# Fitting a minibinder to a Flavobacteriia ABC transporter ATPase

This site on an ABC transporter ATPase from Flavobacteriia poses a mixed chemical problem. An acidic helix lies beside a patch of nonpolar side chains, with a polar N-terminal loop nearby, so a partner has to accommodate charge, shape and hydrogen bonding together. All structures and binding outcomes here come from a model's predictions, and none has been measured.

Target sequence: MNSQYSNTSPNLPPDSKIWIFQSTRNFNEEEITEIEQKLDSFMREWNAHGTALTGTYAIPYDRFIVVAVDENKAMASGCSIDSMTRQIKLLEEKYNFGLLNRMLVSYKIDEEIITIPLSEFKQKVKANQIPDEASVFHNGITKLSDFEESWESPLHESWVKHLLQVGLN

The starting minibinder, 80 residues long: MKTVREIVEELFEKLRNPPDPIDKPGPNFADAEPPETLEEARALYARLKAARKASGGKNERIDRPYRFAKRILKAYEAEQ

Predicted structure:
């Protein structure tokens, strides 16, 4: 086996495509073990039209699943993306994490991540009930460079500032 | 029934051959040996726990080894 795996597989390019799935709660140790087993296996066989994809995943904060692919070598197809989504759906159906629920918002205060419905989040922001020091997650980003720069941002420097449309109401 | 050493070797092999990481610096285990004693497992875990705290829990090159080091430590502790 090639012992230089981490040395010969350098950082994914910043234009790598990503998908971010959030859980409504932190994963416990058994859940993380299963996520790793399923996704390690999936990444070994993930392909587009029979060509292996250069993909990986991460589990930030034990609460998110981030999938990334370097499309400079082989581009993900619609079927490739469907197969990835199916893996996420199987985990969701077993554990009810909320991984596919796009109407949830996560934010972080100190080291605690809180996940609530978007409608409730908007109400709290307008009512000034989210602390100024909070960070908000932007799970709609699609590039690895954006994940490193702006996936989590202070509340008033985030996508949330557009919800507070002072001039438009 | 697997021995503790067999469990530890299997877990450590996952550290030597990780999936391609998201771009971040982190430790390299390709040429490392698994801990052979409870004391060595404690030291490995403590180092990775500190690294994870310093990185904030969002660096998979650290987070994955931290998780496997914890499992290795638990395997040795269960033998005690």
């Amino acid at each position: 086996m090639n012992s230089q795996y981490s040395n010969t597989s350098p950082n994914l390019p910043p234009d790598s495509k990503i998908w971010i799935f959030q859980s409504t709660r932190n994963f416990n140790e058994e859940e993380i073990t299963e996520i790793e087993q399923k996704l390690d296996s999936f990444m070994r066989e993930w392909n587009a039209h029979g060509t292996a994809l250069t993909g990986t995943y991460a589990i930030p904060y034990d609460r998110f699943i981030v999938v990334a692919v370097d499309e400079n070598k082989a581009m993900a197809s619609g079927c490739s993306i469907d197969s990835m989504t199916r893996q996420i759906k199987l985990l969701e159906e077993k554990y009810n994490f909320g991984l596919l629920n796009r109407m949830l918002v996560s934010y972080k205060i100190d080291e605690e991540i809180i996940t609530i419905p978007l409608s409730e989040f908007k109400q709290k922001v307008k009512a000034n009930q989210i602390p100024d020091e909070a960070s908000v997650f932007h799970n709609g980003i699609t590039k690895l460079s954006d994940f490193e720069e702006s996936w989590e941002s202070p509340l008033h420097e985030s996508w949330v500032k557009h919800l507070l449309q002072v001039g438009l109401n | 029934m697997k021995t503790v050493r067999e469990i530890v070797e299997e877990l450590f092999e996952k550290l030597r051959n990780p999936p391609d990481p998201i771009d971040k610096p982190g430790p390299n285990f390709a040429d490392a040996e698994p801990p052979e004693t409870l004391e060595e497992a404690r030291a490995l875990y403590a180092r990775l726990k500190a690294a994870r705290k310093a990185s904030g829990g969002k660096n998979e090159r650290i987070d994955r080894p931290y998780r496997f080091a914890k499992r290795i430590l638990k395997a040795y502790e269960a033998e005690q």

Each candidate is made from the template, meaning the best design so far.

## The binder's loop and flanking helices

The first candidate, P21K, is predicted to bind worse. The binder's loop proline only grazes target S9, L12 and T56, and the lysine version cannot be placed reliably. Proline restricts backbone motion, so its value may lie in shaping the loop.

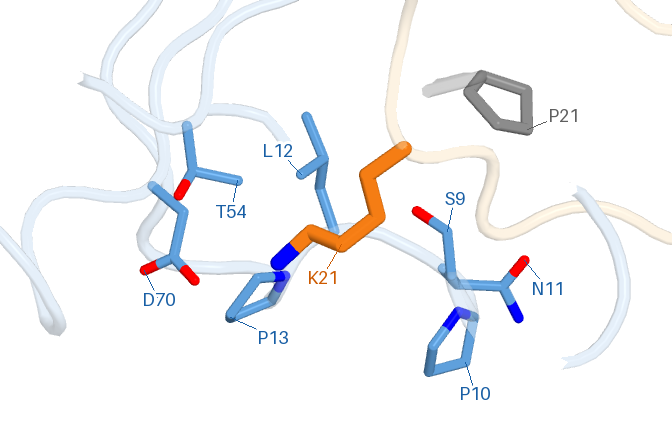
P21K is overlaid on the template's pose near target S9, L12 and T54, with the old side chain gray, the new one orange and target residues blue. The close-ups each come from a single predicted structure, whose polar contacts are dashed; some don't hold up in repeat predictions, and the text doesn't count them.

With R16M, in the binder's first helix, computed binding goes down. The arginine has no lasting contact with the target, so no lost interaction explains why the candidate's placement becomes uncertain.

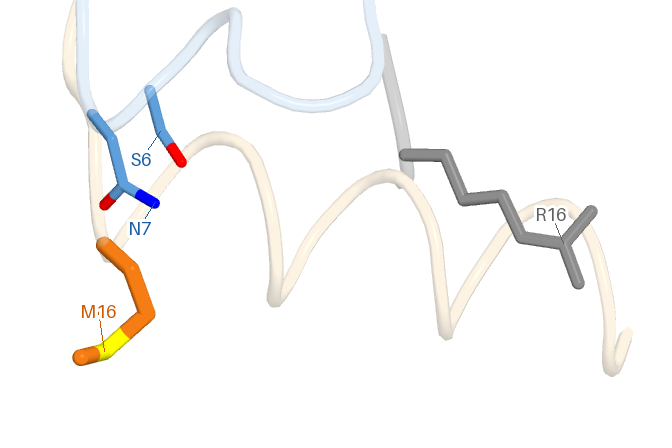
R16M is overlaid on the template's pose beside target S6 and N7.

P65A, in the binder's third helix, is predicted to weaken binding greatly. This proline also lacks a regular target partner, yet alanine leaves the binding arrangement unresolved. An effect on the helix's geometry is one possibility.

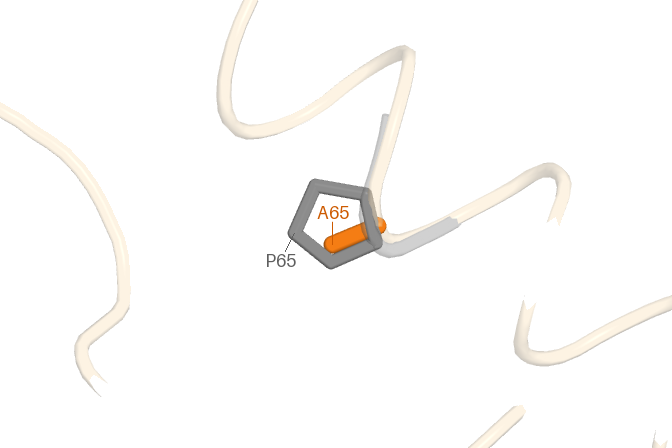
P65A is shown on the template's pose, with no target residue near enough to draw.

Back in the loop, D20P sends computed binding sharply up. The aspartate holds target T56 through a backbone hydrogen bond. Proline keeps that bond and adds packing against target L12 and T56, although binder K24 loses its backbone bond to target N11. The ring plausibly stiffens the loop while suiting these partly nonpolar neighbours better than a carboxylate does. This candidate becomes the template.

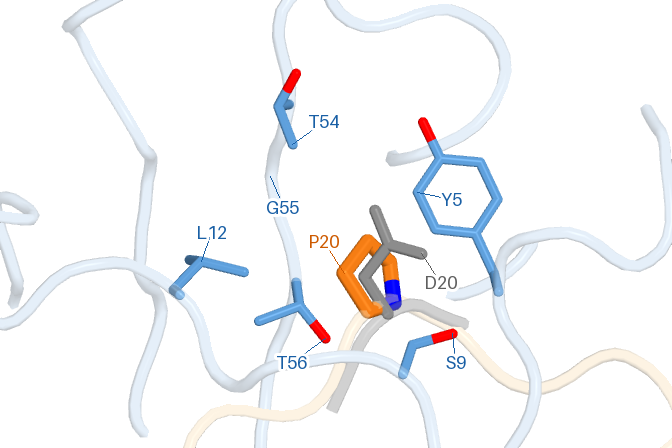
D20P appears among target Y5, S9, L12 and T56.

I22R, further along the loop, is predicted to bind far worse. Isoleucine rests against target A58 and L144, whereas the arginine candidate finds no dependable fit. Pushing a charge into this nonpolar patch probably strips away its water without supplying a partner.

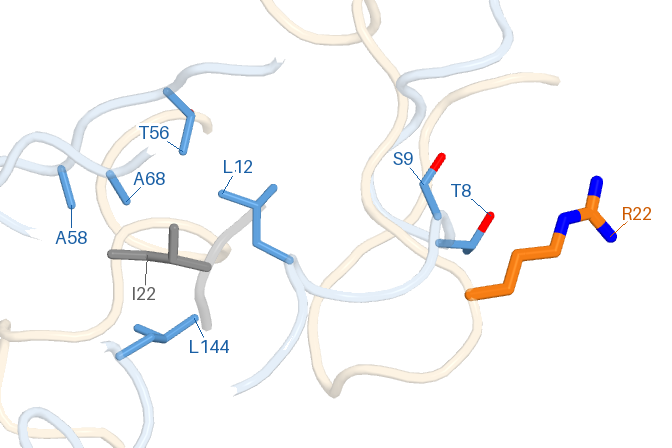
I22R is superimposed on the template's pose near target A58, A68 and L144.

## The target's acidic helix and N-terminal loop

Computed binding falls steeply with R71K, in the binder's third helix. Like arginine, lysine packs against and hydrogen bonds to target T33 and forms a salt bridge with target E36. Elsewhere, binder K14 even loses its like-charge approach to target R44. These contacts do not explain the drop.

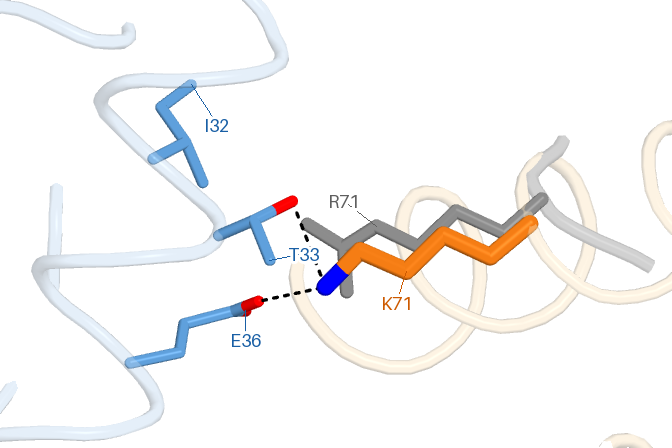
R71K faces target I32, T33 and E36.

At the same position, R71H is also predicted to bind much worse. No trustworthy arrangement emerges to replace arginine's hold on target T33 and E36. Histidine is shorter and mostly neutral, but lysine's result suggests that more than charge is involved, perhaps the reach and shape of arginine's guanidinium group.

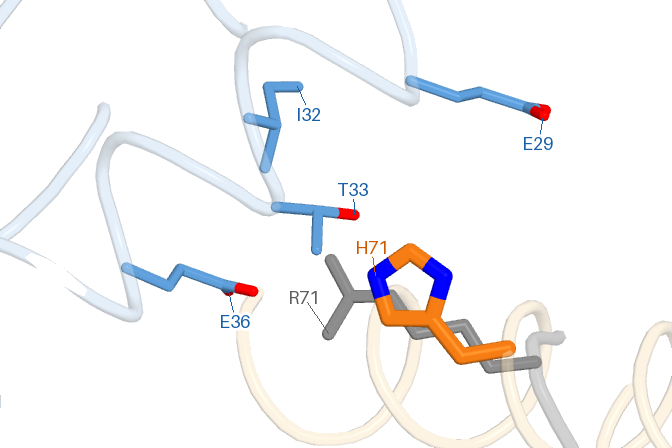
R71H is drawn with target E29, I32, T33 and E36.

The loop substitution P21D lowers computed binding markedly. In the current template, the proline lies against target P10 and shares a backbone hydrogen bond with target L12. With aspartate, the binder's position is uncertain. Since both charges fare poorly here, loss of the ring is the likelier common cause.

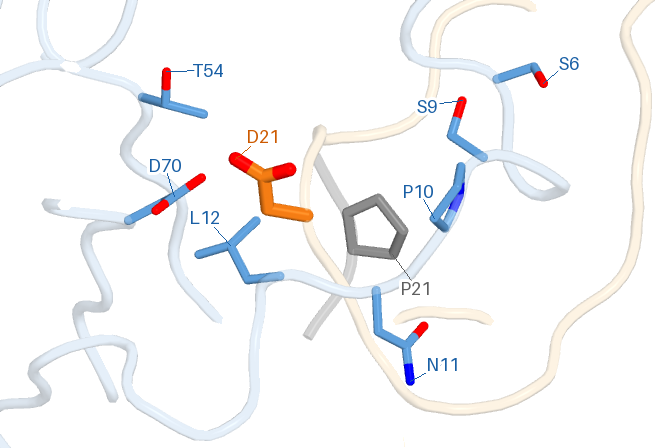
P21D is overlaid on the template's pose near target P10, N11 and L12.

F29S+R67A is predicted to weaken binding severely. Binder F29, in the loop, has no persistent target contact, while R67, in the third helix, leans on target I32 and E36 and pairs with the latter's charge. The candidate has no reliable placement. Losing that salt bridge is a plausible cause, but the effects of the two substitutions cannot be separated.

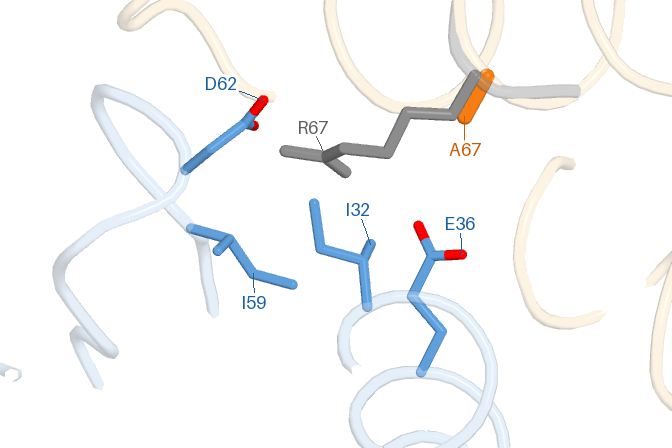
R67A is shown on the template's pose with target I32, E36, I59 and D62.

## The rim of the interface

K14F+D63N is predicted to bind better. In the binder's first helix, K14 sits near the like charge of target R44, and phenylalanine removes that charge without yet making a stable contact. In the third helix, D63 has no regular partner, while asparagine brushes target I59, P60 and Y61.

The binder shifts: its P21 and I22 engage target N11, and I22 also reaches target V66. Meanwhile, binder P20 stops packing against target T56, and binder R61 loses its bond to target N11. Reduced repulsion may help, though neither substitution is tested alone. Both enter the template.

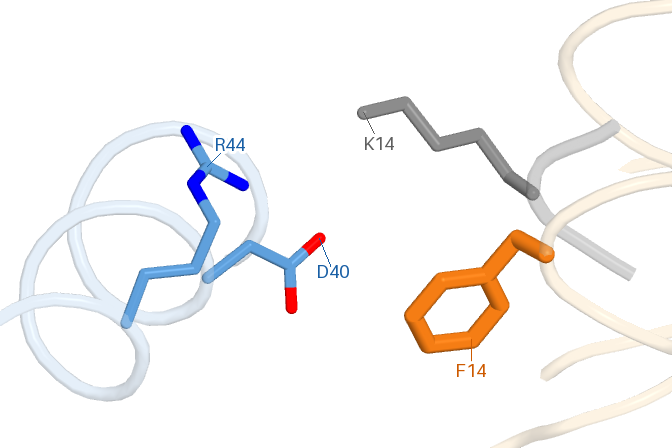
K14F is drawn with target D40 and R44.

With R61A, in the third helix, computed binding goes up. The arginine residue hydrogen bonds to target Y5, N7 and S9, whereas alanine makes no lasting contact. The binder shifts again, bringing its P19 against target Y5 and its P20 against target Y5 and S9, at the expense of some contacts from binder I22, K24 and P25. Removing a bulky side chain may let the target's N-terminal loop settle onto P19 and P20. The substitution is carried forward.

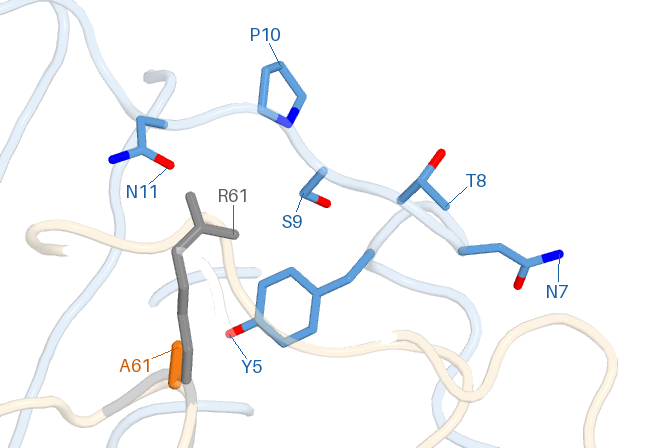
R61A sits beside target Y5, N7, S9 and N11.

N17L, in the binder's loop, is predicted to bind far worse. Asparagine lightly touches target Y5, S6 and N7, and leucine keeps no steady contact. Binder R71 gains packing against target T33, but the newly acquired contacts of binder P19 and P20 disappear. The small polar residue may support the way the two loops meet.

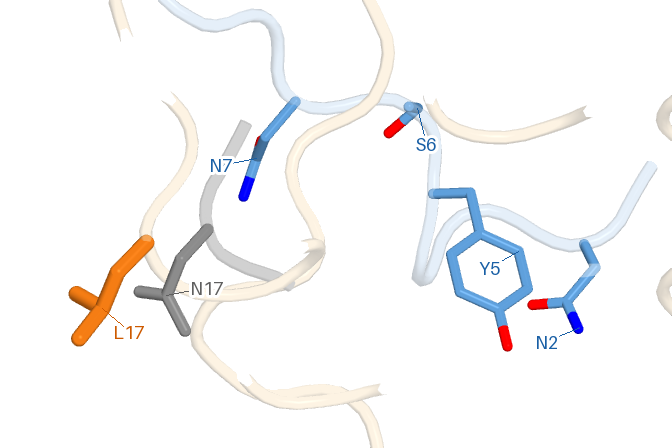
N17L is shown near target N2, Y5, S6 and N7.

## The binder's third and first helices

F68V, in the third helix, reduces computed binding. Phenylalanine just reaches target E36, and the smaller valine has no consistent partner. Binder I22 gains target A68, but binder P20 and A30 lose their packing against target S9 and N7, respectively, which suggests an indirect effect.

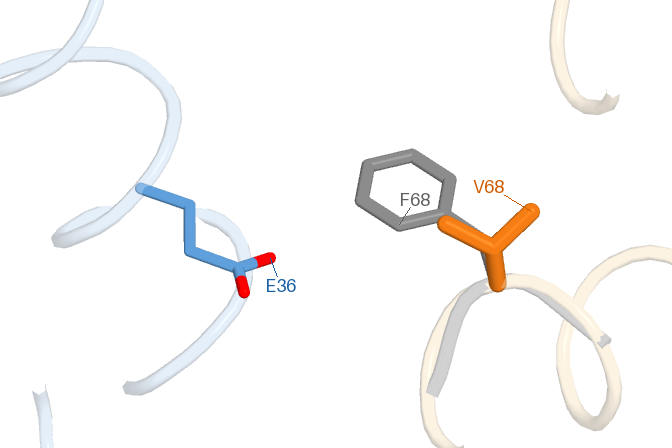
F68V appears next to target E36.

For R64G+R71K, computed binding goes far down. Glycine removes binder R64's salt bridge to target D40 and its hydrogen bond to target Y57. The binder adopts a different pose, in which position 71 leaves target T33 and E36 for Y5 and D40. Glycine may also loosen the helix, but R71K alone is already costly in an earlier template, so R64G's share is unknown.

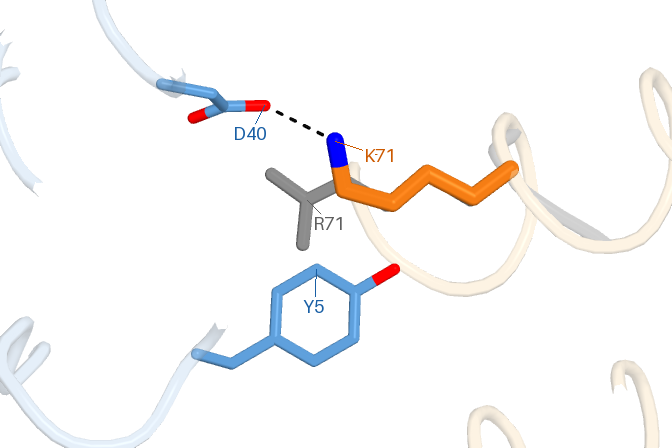
R71K is shown near target Y5 and D40, with the old binder laid onto the new pose.

R16M, now made in the updated template, is predicted to weaken binding greatly. Here the arginine skims target N7, while methionine has no steady contact. Binder A30 also loses target N7, although binder P21 and R71 gain packing. Methionine fares poorly in both backgrounds, and the contacts offer no clear reason.

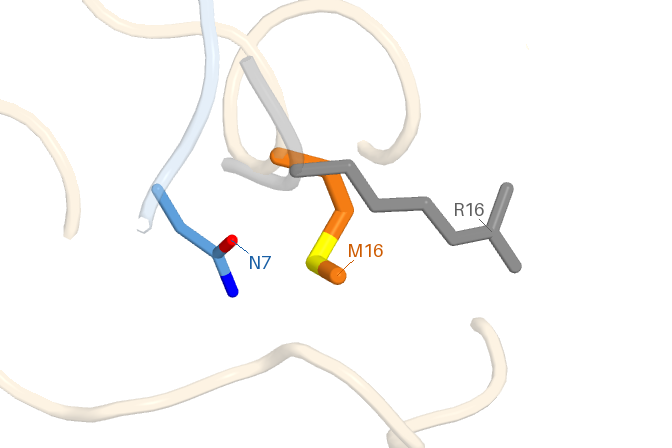
R16M is drawn beside target N7.

## The whole interface

The best design carries K14F+D20P+R61A+D63N. It is predicted to bind far better than the starting design, with a confidently modelled interface.

Its sequence: MKTVREIVEELFEFLRNPPPPIDKPGPNFADAEPPETLEEARALYARLKAARKASGGKNEAINRPYRFAKRILKAYEAEQ

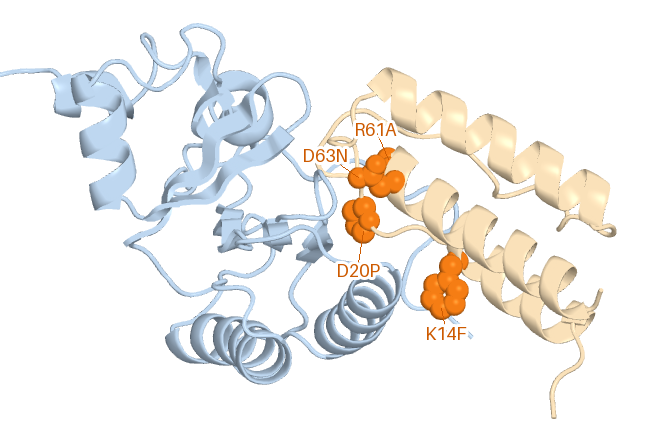
The final complex shows the target in pale blue and the binder in pale orange, with side chains that differ from the start as orange spheres.

The predictions favor a proline-rich binder loop with a nonpolar anchor. Binder P19, P20 and P21 meet the target's N-terminal loop, with backbone hydrogen bonds to target T56 and L12, while binder I22 covers target A58, V66, L144 and F147. Nearby, they favor a small alanine at binder position 61. Binder F14 and N63 are favored as a pair, with F14 finally resting on target M1 and N2.

Along the acidic helix, the modelled interface uses long, positive side chains: binder R64 pairs with target D40, R67 and R71 with target E36, and K70 and K74 with target E29, though these lysines are untested. The predictions argue against charges at binder positions 21 and 22, and against lysine or histidine at 71. They also favor keeping binder R16, N17, P65 and F68, even though these residues make little direct contact with the target.